# A nanobody against a VapC family toxin

The starting design is a nanobody that sits against a largely helical face of its target, a VapC family toxin from a type II toxin-antitoxin system of Cytophagales.

Target sequence: MAAGYLSDTNTLIDYLSEKYPTQALEWLDGIYETEAAISVINQIEALGFNFENPEEEQKCLQFVDASVIYPLDDEVVSRTIQLRKQVKIKLPDAIVAATALVHDLQLISRNTADFNKISGLVVINPYELPQS

Starting nanobody: QVQLQESGGGLEQAGDSLRLSCAASGLTRRTFDMGWFRQAPGKEREFVAYIELRDGTTYYTNSVKGRFTISRDNAKNTVYLQMNSLKPEDTAVYYCARSRLGGSMTSAGTVPYWGQGTQVTVSS

The predicted pose of the binder on its target:
Amino acid sequence: MAAGYLSDTNTLIDYLSEKYPTQALEWLDGIYETEAAISVINQIEALGFNFENPEEEQKCLQFVDASVIYPLDDEVVSRTIQLRKQVKIKLPDAIVAATALVHDLQLISRNTADFNKISGLVVINPYELPQS
Amino acid sequence: QVQLQESGGGLEQAGDSLRLSCAASGLTRRTFDMGWFRQAPGKEREFVAYIELRDGTTYYTNSVKGRFTISRDNAKNTVYLQMNSLKPEDTAVYYCARSRLGGSMTSAGTVPYWGQGTQVTVSS
Repeated sequence: MAAGYLSDTNTLIDYLSEKYPTQALEWLDGIYETEAAISVINQIEALGFNFENPEEEQKCLQFVDASVIYPLDDEVVSRTIQLRKQVKIKLPDAIVAATALVHDLQLISRNTADFNKISGLVVINPYELPQS
Repeated sequence: QVQLQESGGGLEQAGDSLRLSCAASGLTRRTFDMGWFRQAPGKEREFVAYIELRDGTTYYTNSVKGRFTISRDNAKNTVYLQMNSLKPEDTAVYYCARSRLGGSMTSAGTVPYWGQGTQVTVSS
């Protein structure tokens, strides 16, 4: 079946604050109509963020509560260790990348430079979607 | 793709009741909010009521509290607006709306999905 998507923390924040161009917001709307999915790392980063506006924090909580949250389980741990031996990558990013690889997910992230080093990982930057 | 279809509008006299329906197609989840906005002639589209499809919590603008009731039938992917004790100032085109995930339903500027609208006219 079609591959699923994993959203990183910046994707969640940019989507909720509507920072993306209209076409990208609509693309993400379609994805999130089916399923929003994040790593437990993204849950921690998003809910640990200091929101200036309580309404924004409530929106973030609603998004996270509606999401499938992939745990840092034994498979993800093993893949993260392997990645960190193969490429120079920060631990949180390595966990997110490993989560996407273990579960055959396409990673949605604006940080393509760090993730493009990883063999087998499909990374999509909503800011850089092809124009139609 | 989410599509919203309103029905039930019409001409009523003050004090009468009317029920609007909004059928949604393309919904795959119950994590969104749905509701109603209205636009009177010469005015901006304004919030009326919304319901959280997940748990049924409702919210109303002050001018309709106690007179209007929003409800849902999740099996039919339909929300309803029961409008009682209608007043001439309720005259407007009523639009069904659905939120973005984690989005607000109290401002038209943040709402991405709209129906075509149904006219409600209340004569004095």

Residues are numbered sequentially along each chain, not by an antibody scheme. All structures and binding outcomes here are computational predictions and have not been measured.

In CDR1, the nanobody's R29 hydrogen-bonds to the backbone of target Y32 and A66 and lies against target E33. Its neighbors T31 and F32 rest on target A66 and E33, respectively. In CDR3, R98 forms a salt bridge with target E33, R100 pairs with target E18 and D29, and L101 nestles against target Y32, F63 and A66.

All mutations are in the nanobody. Each mutant is built on and compared with the template, the best design so far, which at first is the starting design.

## R29L

Leucine replaces the CDR1 arginine that bonds to the backbone of target Y32 and A66. The calculation disfavors the mutant. No reliable binding geometry emerges, plausibly because leucine has no side-chain donor to offer those backbone carbonyls.

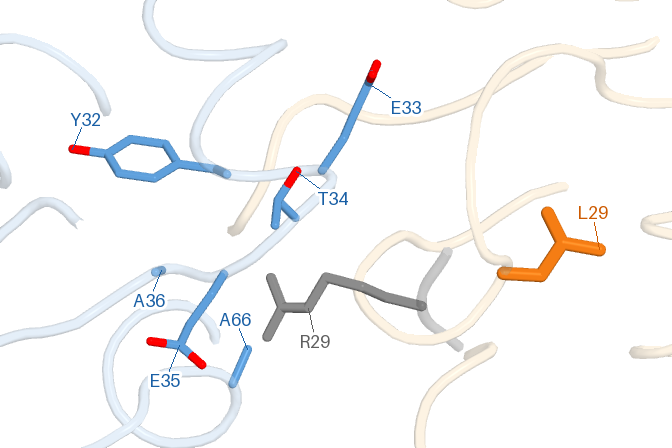
R29L near target Y32, E33 and A66, with the old side chain in gray, the new one in orange and target residues in blue. The close-ups each come from a single predicted structure, whose polar contacts are dashed; the text follows the consensus of the predictions, so the two can differ.

## R29M

The same arginine, with its backbone bonds and its contact with target E33, now becomes methionine. The predicted effect is negative, and the placement is again uncertain. Methionine is long and flexible, so the likely deficit is arginine's charged, hydrogen-bonding tip.

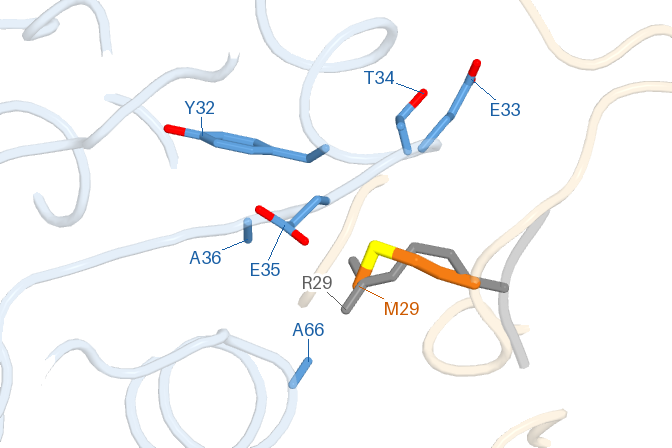
R29M beside target Y32, E33 and A66.

## R30S/M105L

Neither R30 in CDR1 nor M105 in CDR3 makes a persistent contact with the target. The double mutant ranks lower. The new residues also stay clear of the target, so the contacts do not explain the loss.

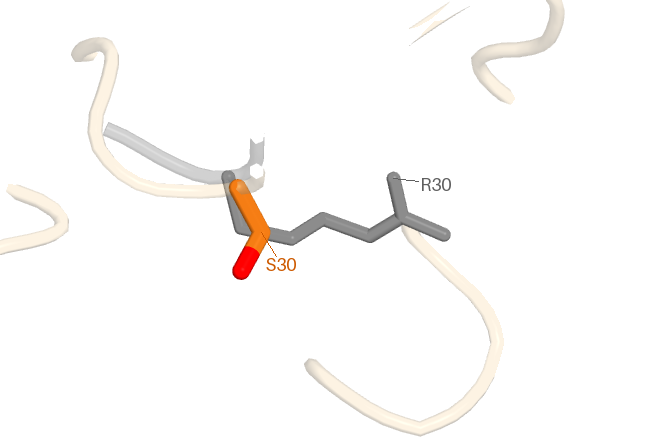
R30S, with no target residue near enough to draw.

## L27F/L101A

L27 in CDR1 only grazes target E33, while L101 in CDR3 lies against target Y32, F63 and A66. This pair of mutations is predicted to weaken binding greatly, and the model cannot settle on a pose. Alanine probably leaves that hydrophobic patch poorly covered, although the bulkier F27 may contribute.

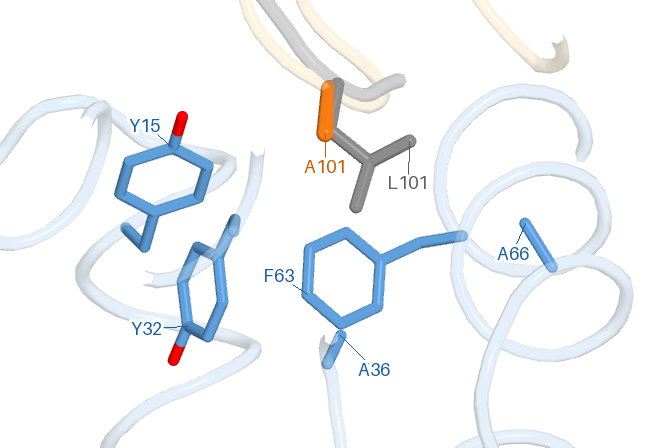
L101A facing target Y32, F63 and A66.

## R54M/Y113R

Both original residues are peripheral, with R54 in CDR2 brushing target D65 and A66, and Y113 in CDR3 brushing target D29. The mutant is strongly disfavored by the calculation. It has no dependable pose to inspect. Losing a positive charge near target D65 could matter, but such light contacts hardly account for so large a drop.

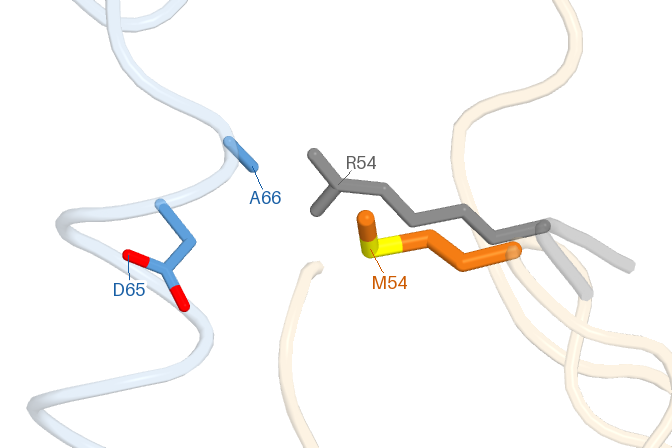
R54M near target D65 and A66, with the mutant laid onto the template's pose.

## R100E

R100 in CDR3 forms salt bridges with target E18 and D29 and leans on target Y15. Reversing its charge has a large negative predicted effect. The complex becomes ill-defined, and the likely cause is electrostatic: a carboxylate between two target carboxylates would turn attraction into repulsion.

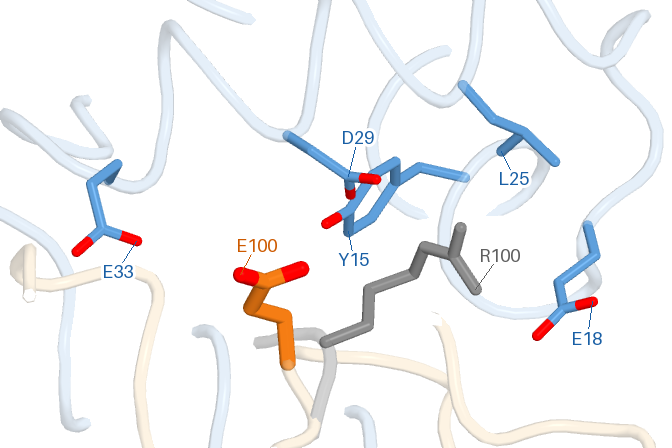
R100E among target Y15, E18 and D29, with the mutant superposed on the template's pose.

## R29F/S99T

Phenylalanine replaces the arginine bonded to the backbone of target Y32 and A66, and threonine replaces S99, a CDR3 residue with no lasting target contact. The mutant ranks far lower, with no trustworthy docking. An aromatic ring cannot supply arginine's hydrogen bonds, which fits the earlier mutations here, though S99T may add to the damage.

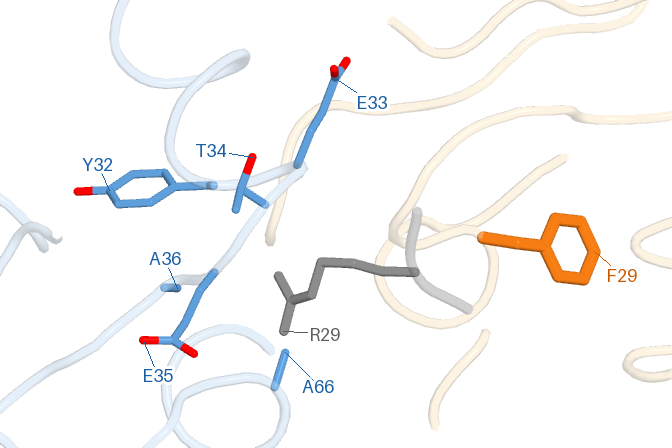
R29F next to target Y32, E33 and A66.

## R29K/R100I

Two arginines change together: R29, which reaches the backbone of target Y32 and A66, and R100, which pairs with target E18 and D29. Predicted binding is much weaker, and the nanobody's position is unresolved. Isoleucine cannot form salt bridges, and lysine keeps the charge but may not bridge carbonyls as a guanidinium can. The two effects cannot be separated here.

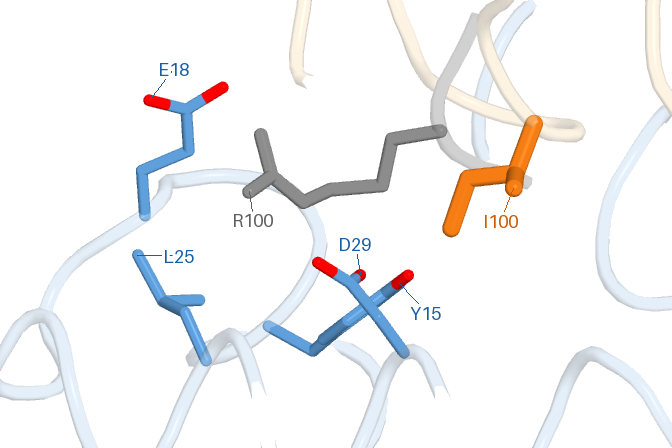
R100I near target Y15, E18 and D29, with the mutant placed on the template's pose.

## F32K/P112R

The nanobody's F32 rests against target E33, and its P112, in CDR3, skims target D29. The calculation heavily disfavors this mutant and gives it no clear pose. Adding positive charge near acidic residues is evidently not enough. The aromatic ring and the proline may help shape their loops, and either loss could be responsible.

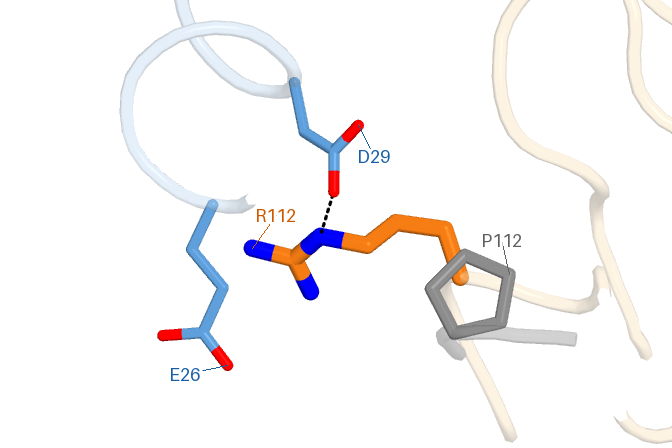
P112R near target E26 and D29.

## T28Y/R54K

T28 in CDR1 has a glancing contact with target E33, as R54 in CDR2 does with target D65 and A66. The predicted effect is strongly negative. With no reliable pose, the cause stays open: tyrosine may be too large, or lysine a poor substitute for arginine. The starting design is still the template.

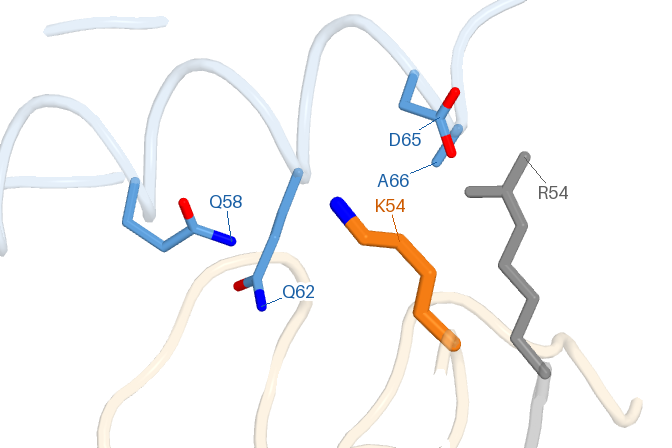
R54K near target Q62, D65 and A66.

## L53W

L53 in CDR2 has no consistent contact with the target. Replacing it with tryptophan is predicted to strengthen binding, and this mutant becomes the template.

W53 lies across target Q62, D65 and A66. The nanobody's D33 also gains a hydrogen bond to target Q62, and its R54 now rests against that glutamine. The broad indole probably reaches a helical surface that leucine could not, settling its neighbors in the process. As this is a single mutation, the gain can be assigned to it.

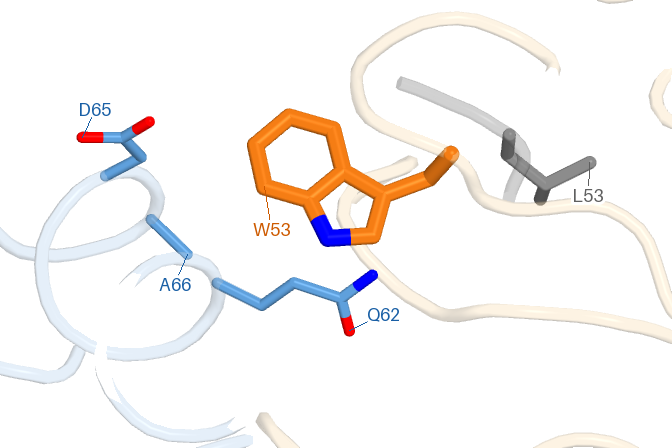
L53W against target Q62, D65 and A66, with the previous nanobody laid onto the new pose.

## F32I/D33P

In the L53W template, the nanobody's F32 contacts target E33 and its D33 hydrogen-bonds to target Q62. The mutant ranks much lower and is set aside.

I32 and P33 keep only faint contact with those partners. The nanobody's V2 picks up target E33, but T31 and W53 lose target A66, and R54 loses target Q62. Proline cannot make the aspartate's hydrogen bond and constrains the backbone, so a distorted CDR1 that also unsettles CDR2 is a reasonable reading.

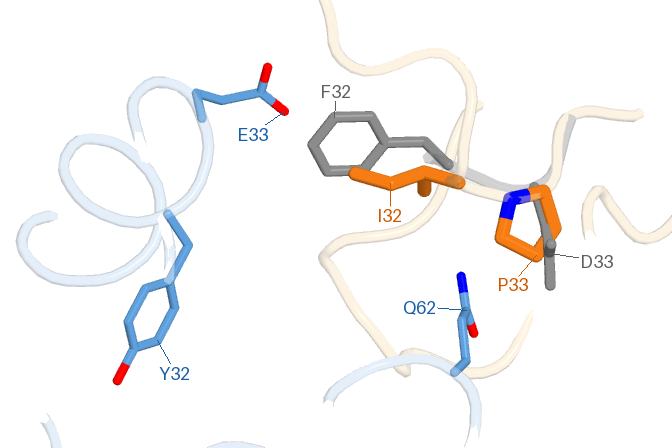
F32I/D33P with target Y32, E33 and Q62.

## L27V/E52R

L27 in CDR1 makes marginal contact with target E33, and E52 in CDR2 only just reaches target Q58 and Q62. The calculation favors the mutant, so both mutations join L53W in the template.

V27 has no regular target contact, whereas R52 lies along both glutamines. Arginine's reach and positive charge probably suit this polar part of an acidic face better than glutamate does. That makes E52R the likelier contributor, but neither mutation is tested alone.

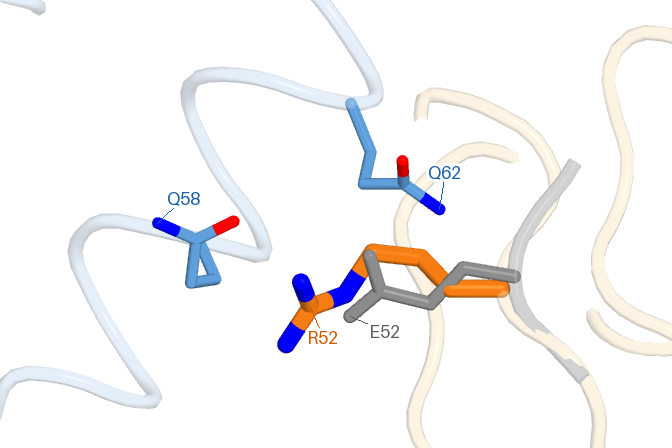
E52R alongside target Q58 and Q62.

## R29L/L101A

In the current template, R29 bonds to the backbone of target Y32 and A66 and contacts target E33 and T34, while L101 covers target Y32, F63 and A66. Mutating both is predicted to weaken binding sharply, and the template stays as it is.

L29 drops out of the interface. A101 touches target Y15 and F63, with a backbone hydrogen bond to Y15, but no longer reaches target Y32 or A66. The nanobody's Y113 gains a hydrogen bond and closer contact with target D29, while W53 loses target D65. The interface seems to rearrange without making up for what the arginine and leucine provided.

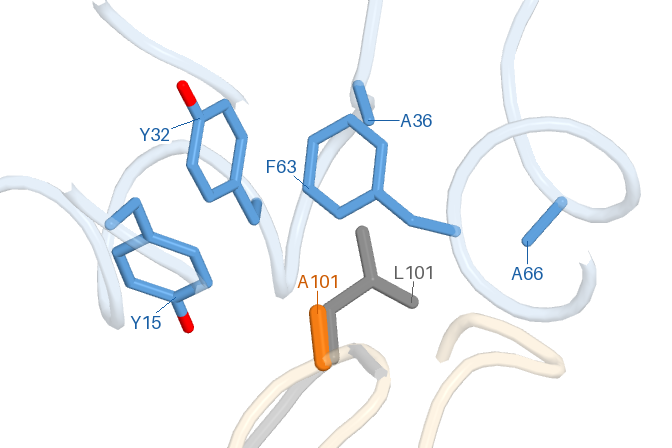
L101A among target Y15, Y32, F63 and A66.

## T110S/Y113L

Both positions are in CDR3, where T110 sits against target E18 and Y113 lightly touches target D29 and E33. The predicted effect is positive, and both mutations are carried forward.

S110 hydrogen-bonds to target E18, while L113 has no stable target contact. Removing threonine's methyl group may let the hydroxyl turn toward the carboxylate, although an indirect benefit from Y113L is also possible.

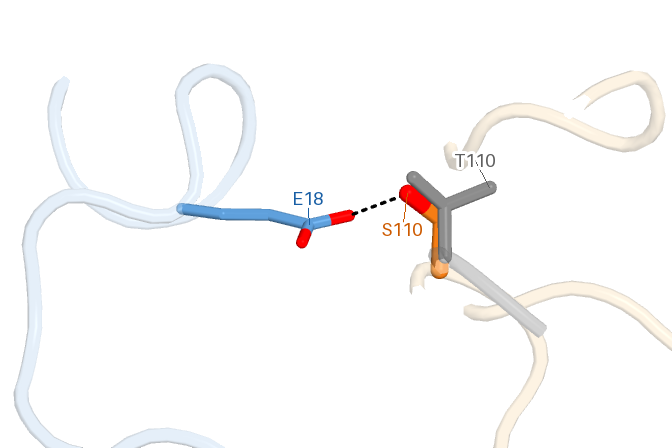
T110S beside target E18.

## The resulting design

The best design overall carries L27V/E52R/L53W/T110S/Y113L. It ranks far above the starting design, and its interface is predicted with confidence.

Final nanobody: QVQLQESGGGLEQAGDSLRLSCAASGVTRRTFDMGWFRQAPGKEREFVAYIRWRDGTTYYTNSVKGRFTISRDNAKNTVYLQMNSLKPEDTAVYYCARSRLGGSMTSAGSVPLWGQGTQVTVSS

The original contacts of CDR1 and CDR3 persist, and CDR2 is now engaged. In this model the nanobody's R52 hydrogen-bonds to target Q58, its R54 forms a salt bridge with target D65, and its T28 bonds to the backbone of target E33.

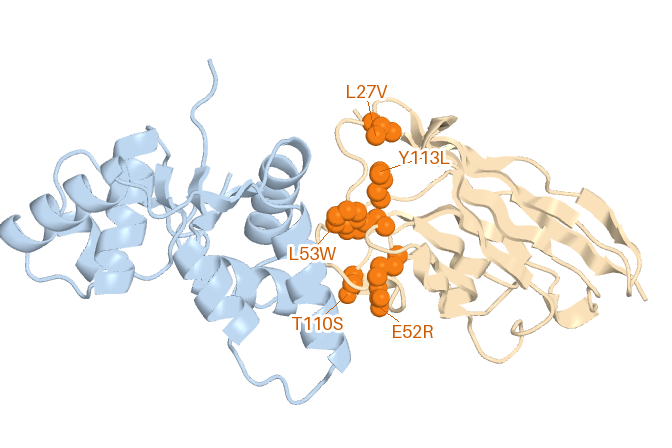
The whole final complex, with the target in pale blue, the nanobody in pale orange and side chains that differ from the start as orange spheres.

## What this target wants

The predictions favor well-placed arginines around a small hydrophobic center. Nanobody position 29 calls for arginine to reach the backbone of target Y32 and A66, and position 100 for arginine between target E18 and D29. R98 pairs with target E33, though it is never varied. At the center, leucine at 101 covers target Y32, F63 and A66.

Along the target helix running through Q58, Q62, D65 and A66, the calculation favors a large aromatic at nanobody position 53. The best design flanks it with arginines at 52 and 54, keeps F32 and D33 in CDR1, and offers a serine hydroxyl at 110 to target E18. Support for these choices is less direct, since they are only changed in pairs.

The predictions argue against hydrophobic residues at 29 and an acid at 100. On the evidence of double mutants, they also discourage alanine at 101, proline at 33, and lysines or arginines added merely because the target's surface is acidic.